The binder covered a surface of the ribonuclease E inhibitor RraB, from a Chloroflexota bacterium, where a helix lies beside a sheet and its flanking loops. The helix offered mostly aliphatic side chains, while the sheet mixed aromatic rings with acidic groups. The binder was a 124-residue nanobody, numbered here sequentially, as is the target.

Target sequence: MGWLFRKKPAASGTAAMDSMVLGQLHKAGSDLAQPHEVDNFLYFPDETTARLAADRLRTSSNTVDVAPGAKGRDWCLKAVVVVIPTPQNIAEMRARMEAVAHALKGDYDGWGAPIVPKP

Starting nanobody: QVKLEESGGGLVQAGGSLRLSCAASERTSGIANMAWFRQAPGAEREFVAVINLRTGFTYYADSVKGRFTISRDNAKVTVYLQMNNLKREDTAVYFCAVSTRISLSPSDRFFDYWGQGTQVTVSS

A model of the two together, with the target as the first chain:
């Protein structure tokens, strides 16, 4: 059952899903003009591959952590990206995560963000 | 630490109904989403439904749409899963989970705290 949101592929499907999450953040009271610590999860078949992905994704503005997956069959990479969550910034972030996952035969499992309240 | 307690499971005949409850500890004010997952014997844990505690937004797995309803009582920090028209394939241990993130991913890795589970058994 992985993460599958194929209900409404308006433009590319993934843009529609990003828009839904951004809408829910806004409705929940998040100030989308502020930076958010956005969690991203990727999965890889082994530790070596996950750590290669982590090296490709690590920057001064994000953190990456590699751990065994909960089910023991794969390795999880958590990347926390600090970004102002405009539609363009989220799309660029997701495209980078998807590209790294594809290049290393992993899976990108999606993103989530905390509520950052307005002042 | 958030503690979660599920209740309301049991044995029910196919076509019947059950209502599950999940009560969270008083330290859940940072919670964005609460969800139900389930795990049948020999299967992977799968997403069932999620509700955003601030907005009331809900999302359901395709297999339960139209039959299950997730709802909330924010005064008690409690969520419910109303399960109608139950089928044998709904037999599973049902888990409550909470997250401090807003996400549409059905992945269990977005959820920080988990209950111990409550058994639902649907008989013929």
């Amino acid at each position: 059952m992985g993460w599958l949101f194929r209900k409404k592929p308006a433009a590319s499907g993934t843009a529609a899903m990003d828009s839904m999450v951004l809408g829910q953040l806004h409705k929940a009271g998040s100030d989308l003009a502020q930076p958010h610590e956005v969690d991203n999860f990727l999965y890889f078949p082994d530790e070596t591959t996950a750590r290669l992905a982590a090296d490709r994704l690590r920057t001064s503005s994000n953190t990456v952590d590699v751990a065994p997956g909960a089910k023991g069959r794969d390795w999880c990479l958590k990347a926390v990206v600090v970004v102002i969550p405009t539609p363009q910034n989220i799309a660029e972030m997701r495209a980078r995560m998807e590209a790294v996952a594809h290049a290393l035969k992993g899976d990108y499992d999606g993103w989530g963000a905390p509520i950052v309240p307005k002042p | 630490q958030v503690k979660l307690e599920e209740s309301g499971g049991g044995l029910v005949q196919a076509g019947g109904s059950l209502r599950l409850s999940c009560a969270a500890s008083e330290r859940t004010s940072g919670i964005a989403n609460m969800a139900w997952f389930r795990q049948a014997p020999g299967a992977e844990r799968e997403f069932v439904a999620v509700i955003n505690l601030r907005t009331g937004f809900t999302y359901y797995a395709d297999s339960v749409k139209g039959r299950f309803t997730i709802s909330r009582d924010n005064a008690k920090v409690t969520v419910y899963l109303q399960m109608n028209n139950l089928k044998r394939e709904d037999t599973a241990v049902y888990f409550c989970a909470v997250s401090t993130r807003i996400s549409l991913s059905p992945s269990d890795r977005f959820f920080d705290y988990w209950g111990q589970g409550t058994q639902v058994t649907v008989s013929s």

CDR3 supplied most of the starting interface, reaching from the target's helix across to its F41 and Y43. CDR2 rested on target Q24, K27 and A28, and framework residue E44 paired with target R73. All structures and outcomes below were computed, and none was measured. Each variant was built on the best design so far, called the working design.

## Variant 1: positions 55 and 101

T55->L + R101->N greatly reduced predicted binding and was discarded. Binder R101 had formed a salt bridge with target D39 and lain along G112, A113 and P114, while binder T55 had hydrogen-bonded to target Q24. The variant could not be placed reliably on the target. Loss of the arginine's ion pair was a plausible cause, although the two substitutions were not separated.

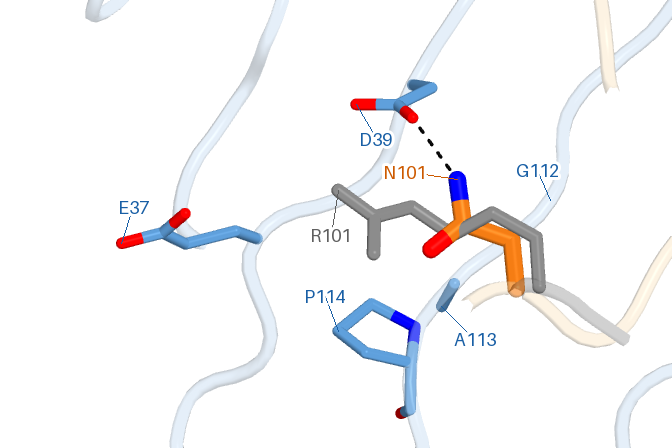
R101->N near target D39, G112, A113 and P114, with the old side chain gray, the new one orange and target residues blue. Here and below, any dashes link polar atoms that lie close in one sampled model; the text goes by what most predictions agree on, which may be fewer bonds.

## Variant 2: position 110

The prediction placed F110->V about level with the working design, which was retained. Phenylalanine had touched target F41, G110, W111 and G112, whereas valine reached only F41. Binder R109 lost target Y43, while binder S105 and S107 gained hydrogen bonds to target D109. The ring's broader coverage appeared dispensable.

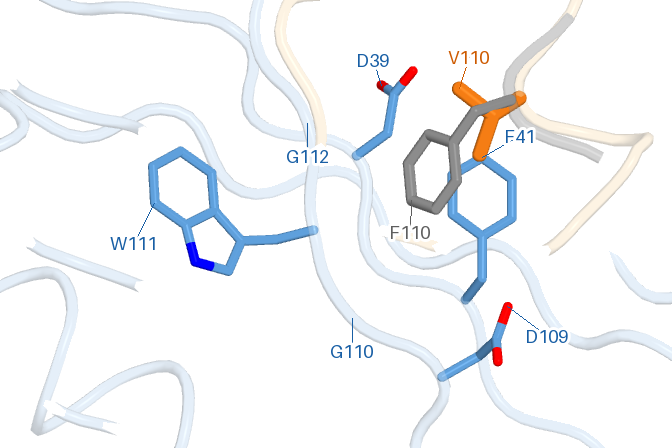
F110->V beside target F41, G110, W111 and G112.

## Variant 3: position 52

With N52->D, modelled binding suffered, so asparagine stayed. Neither side chain did more than graze the target helix, yet the nanobody shifted. Binder T55 lost its hold on target Q24, K27 and A28, and a new salt bridge from binder E44 to target K71 apparently did not compensate.

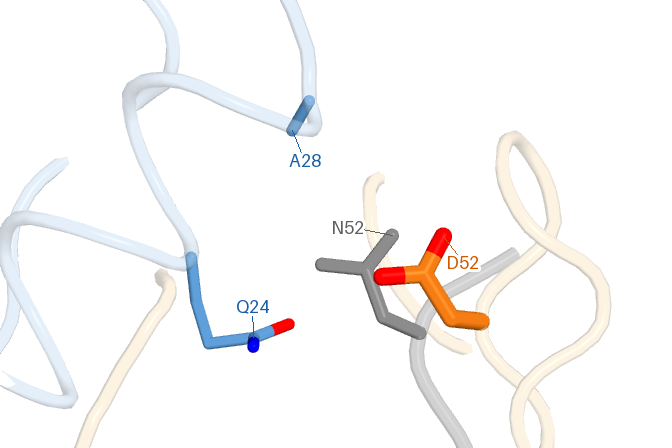
N52->D near target Q24 and A28.

## Variant 4: positions 54 and 57

After R54->Q + F57->D, the complex was predicted to form far more readily, and this became the working design. Glutamine kept the arginine's contacts with target A28 and I115. Position 57 exchanged packing on target Q24 for a salt bridge with K27. Binder E44 also paired with target K71, although binder T55, S103 and S105 lost hydrogen bonds. A less positive CDR2 may have suited the lysine-bearing helix, but neither substitution could be credited alone.

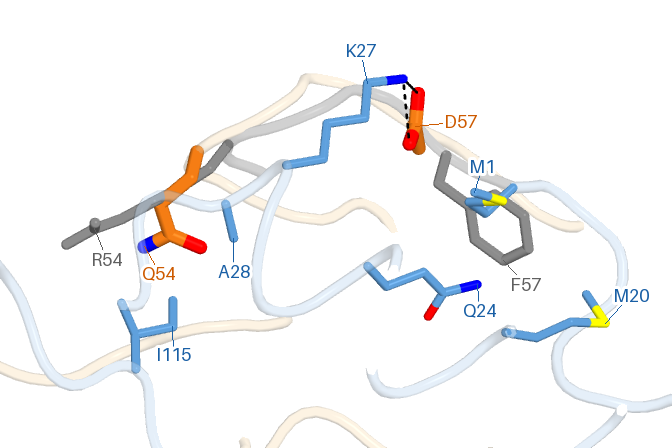
R54->Q + F57->D with target Q24, K27, A28 and I115.

## Variant 5: positions 59 and 110

In the Y59->F + F110->I variant, computed binding was essentially preserved, and the pair was not adopted. Position 59 extended its contact from target F5 to W3 and L4, while isoleucine kept target F41 but lost W111. Extra packing on the target's N-terminal segment thus came with no net benefit.

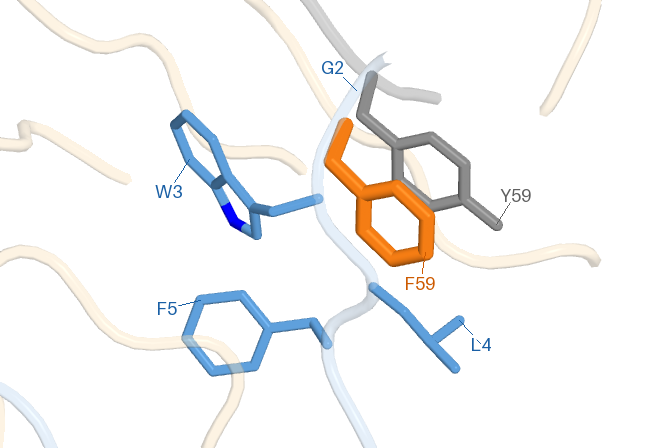
Y59->F beside target W3, L4 and F5.

## Variant 6: positions 55 and 104

Incorporating T55->D + L104->M lowered the expected affinity, and both were dropped. Methionine kept the leucine's contacts and added target M20. The new aspartate gave up target A28 and formed a salt bridge with K27, while binder D57 lost its own. The two carboxylates may have competed for one lysine.

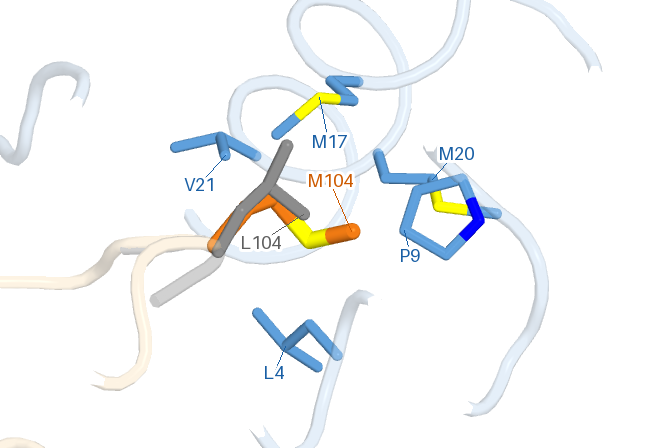
L104->M among target L4, M17, M20 and V21.

## Variant 7: position 103

S103->H did essentially nothing to predicted binding, and serine was kept. Both residues only brushed the target around W111 and G112, so the larger side chain found no substantial new contact.

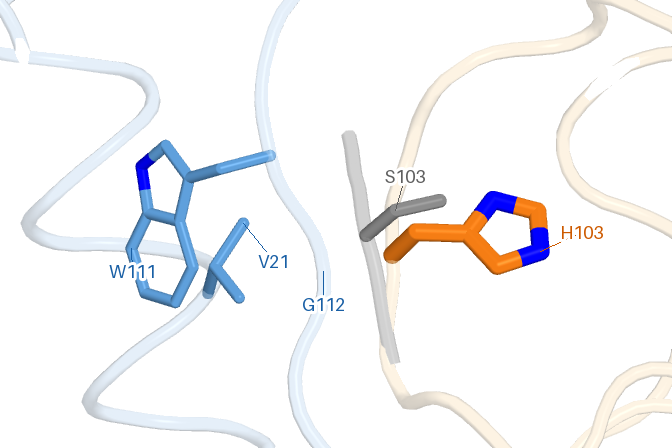
S103->H near target V21, W111 and G112.

## Variant 8: positions 59 and 101

Modelling put Y59->F + R101->W far below the working design, which stood. No dependable arrangement of the complex emerged. Since Y59->F had been tolerated in variant 5, suspicion fell on the tryptophan, whose rigid, neutral ring could not replace the arginine's salt bridge to target D39.

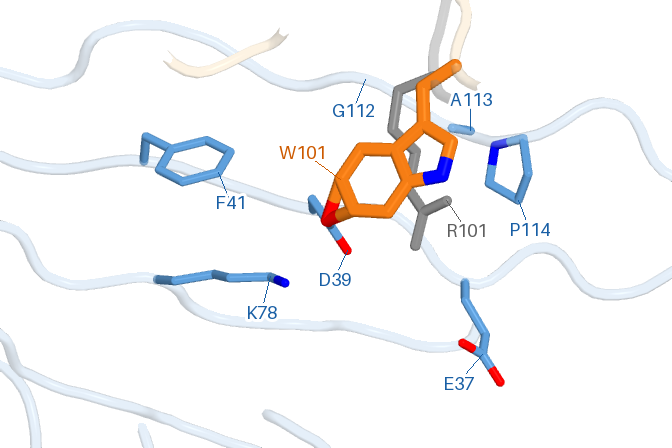
R101->W with target D39, F41, G112, A113 and P114.

## Variant 9: position 109

With R109->E, predicted binding improved, and the substitution was carried forward. Arginine had formed salt bridges with target D74 and D109. Glutamate gave these up but kept the hydrogen bond to target Y43, added one to the backbone of A70, and settled against F41 and C76. Binder R45, S103 and S105 also gained hydrogen bonds. A closer fit seemed to outweigh the lost charge pairing.

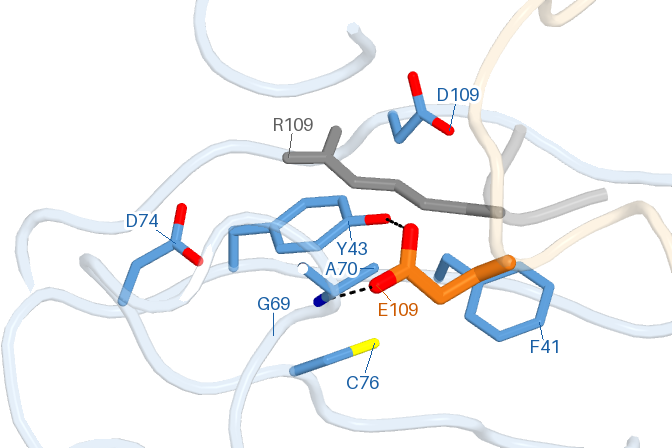
R109->E among target F41, Y43, A70, D74, C76 and D109.

## Variant 10: positions 107 and 110

A binder carrying S107->Y + F110->E was expected to form its complex less readily, and was set aside. Tyrosine leaned on target D109 without the serine's hydrogen bond, and binder S105 lost its bond to that aspartate too. Glutamate still touched target F41 but brought negative charge close to D109, probably a repulsive arrangement.

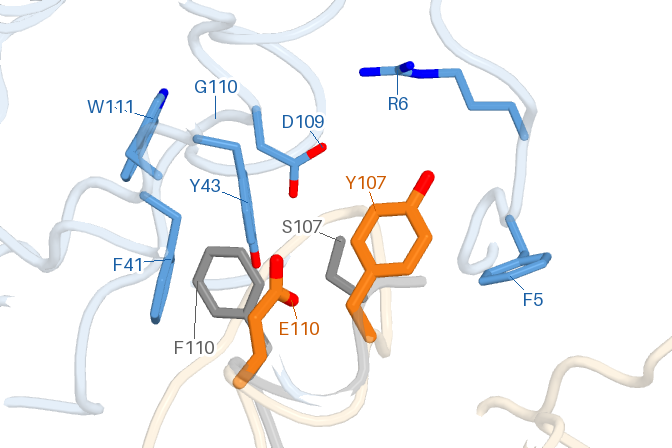
S107->Y + F110->E near target F41, Y43 and D109.

## Variant 11: position 32

In the A32->P variant, modelled binding was sharply diminished, and alanine remained. Both residues merely skimmed target I115, and binder F110 lost contact with target G110, too little to explain the result. Proline may have constrained the CDR1 backbone unfavorably.

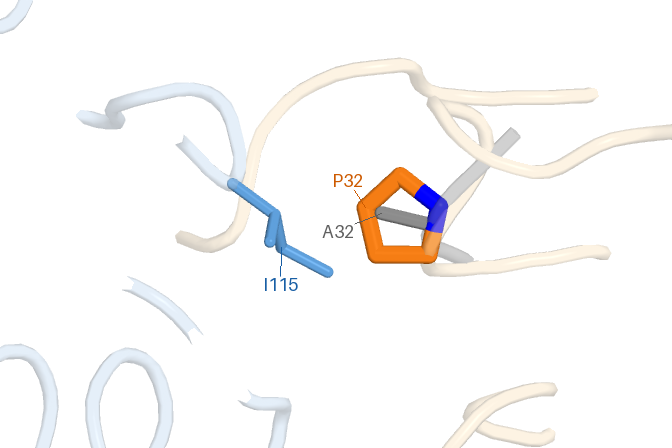
A32->P near target I115.

## Variant 12: positions 52 and 100

Introducing N52->W + T100->W reduced the computed affinity, and neither was kept. Binder W52 reached target W3, while binder W100, like the threonine, hardly met the target. Meanwhile binder R101 lost target P114, and binder I102 lost target I115, suggesting that the added bulk disturbed its neighbors.

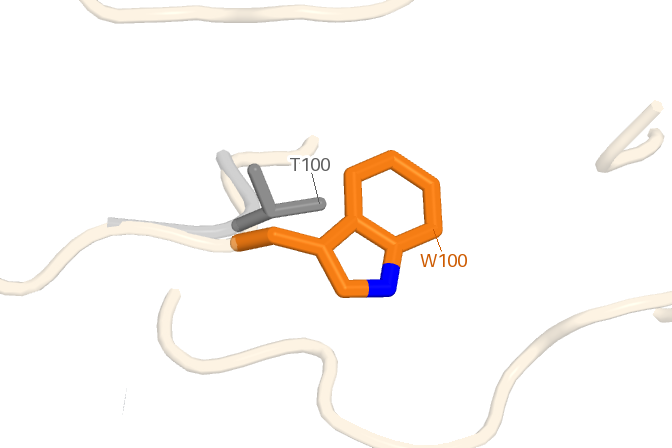
T100->W, with no target residue close enough to be drawn.

## Variant 13: position 54

Q54->I weakened predicted binding, so glutamine stayed. Isoleucine maintained contact with target A28 but lost I115. Although more hydrophobic, the shorter, branched side chain apparently could not span the two as glutamine and arginine had.

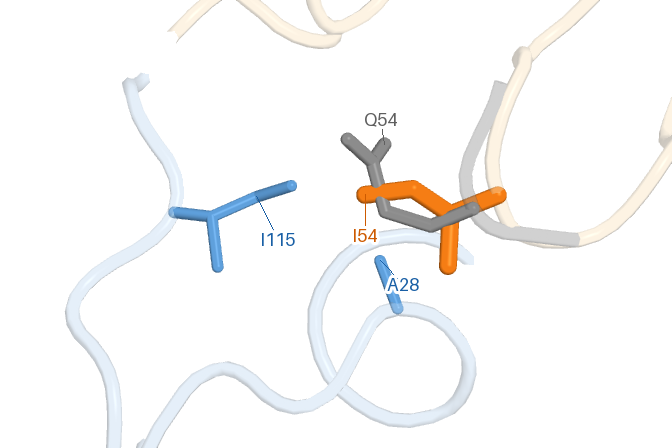
Q54->I with target A28 and I115.

## Variant 14: positions 55 and 102

The calculation ranked T55->R + I102->L far below the working design, and the pair was rejected. Leucine preserved the backbone hydrogen bond to target A113 and the packing on Q24 and L25, but lost I115. Arginine gave up the threonine's close fit on target K27 and A28, and binder D57 lost its salt bridge. Altered branching, positive charge near the target lysine, or both could have been responsible.

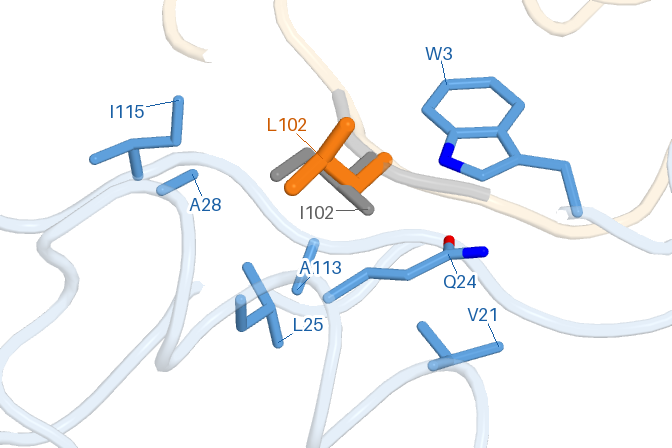
I102->L among target Q24, L25, A113 and I115.

## Variant 15: positions 32 and 109

Under A32->V + E109->M, predicted binding suffered heavily, and the working design was unchanged. Valine made fuller contact with target I115. Methionine still lay against target F41, Y43 and C76 but lacked the glutamate's hydrogen bonds to Y43 and A70. Those bonds may have mattered, though position 32 had already proved sensitive on its own.

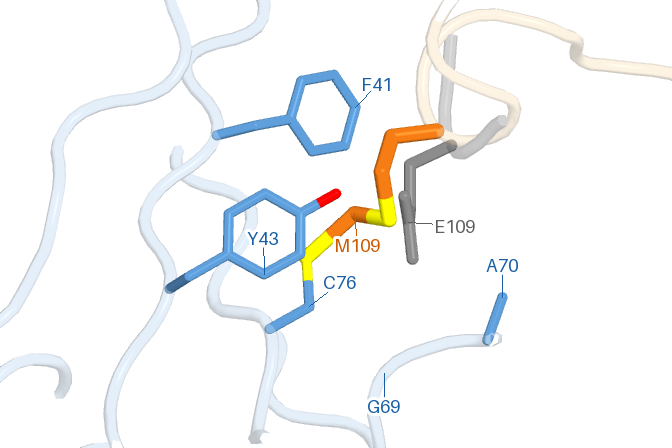
E109->M with target F41, Y43, A70 and C76.

## Variant 16: positions 57 and 110

After D57->T + F110->M, the complex was predicted to form about as readily, and neither substitution was adopted. Methionine kept only target F41, as valine and isoleucine had. Threonine made no stable contact, so the salt bridge to target K27 vanished. That bridge was therefore unlikely to be the whole explanation for variant 4.

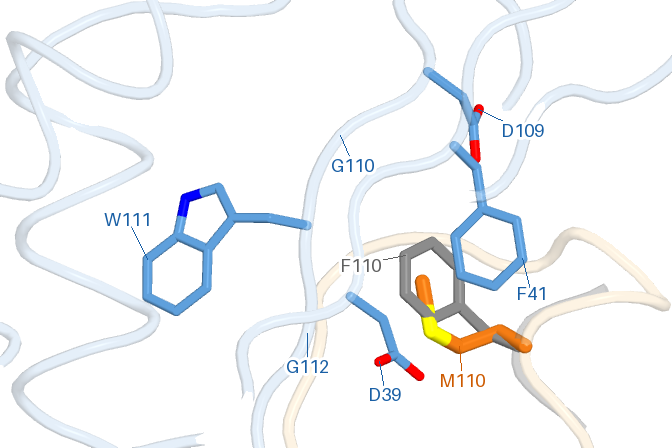
F110->M beside target F41, G110 and W111.

## Variant 17: positions 107 and 110

In the S107->R + F110->H variant, computed binding was enhanced, and both substitutions were kept. Arginine gave up the serine's hydrogen bond to target D109, rested on Y43 and K71, and paired with D74, despite the nearby positive charges of target K71 and R73. Histidine lost target G110 and W111 but held F41 and hydrogen-bonded to D109. It may thus have taken over the serine's role, although neither change was tested alone.

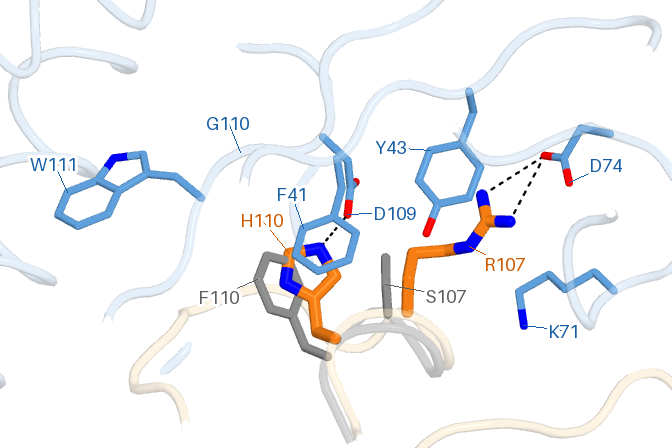
S107->R + F110->H among target F41, Y43, K71, D74 and D109.

## The resulting design

The best design was variant 17, which combined R54->Q + F57->D + S107->R + R109->E + F110->H and was predicted to bind far better than the starting nanobody, with a confidently modelled interface.

Final sequence: QVKLEESGGGLVQAGGSLRLSCAASERTSGIANMAWFRQAPGAEREFVAVINLQTGDTYYADSVKGRFTISRDNAKVTVYLQMNNLKREDTAVYFCAVSTRISLSPRDEHFDYWGQGTQVTVSS

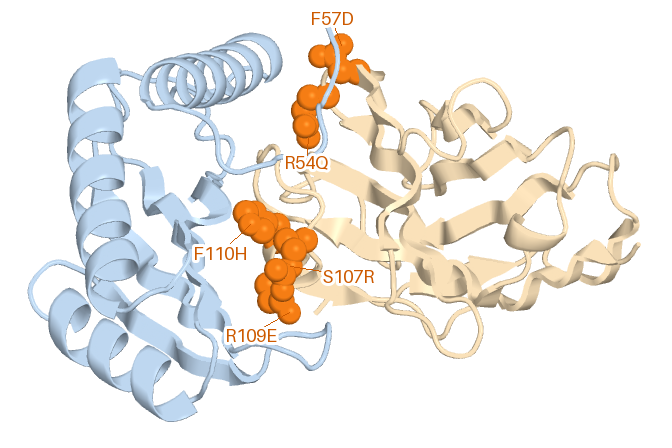
The whole final complex, with the target pale blue, the binder pale orange and the side chains that differ from the start as orange spheres.

For this target, the predictions favored an interface carried by CDR3. At its center were an arginine at binder position 101, paired with target D39, and an isoleucine at 102, lying between the target's helix and I115 with its backbone bonded to A113. Binder L104 covered the hydrophobic patch of target M17, M20 and V21. These three positions were changed only alongside others, so their individual importance remained an inference.

Farther along the loop, the predictions favored side chains that both packed and made polar bonds: glutamate at 109 for target Y43 and the A70 backbone, and arginine at 107 together with histidine at 110 for target D74, F41 and D109. Position 110 also tolerated aliphatic residues. In CDR2, the preferred combination was glutamine at 54, spanning target A28 and I115, threonine at 55 against the helix, and a small polar residue at 57.

The changes to avoid, by the same predictions, were replacing binder R101, putting proline at 32, aspartate at 52 or isoleucine at 54, and adding tryptophans at both 52 and 100. Variants with a charge at 55 or an acid at 110, close to target D109, also fared worse.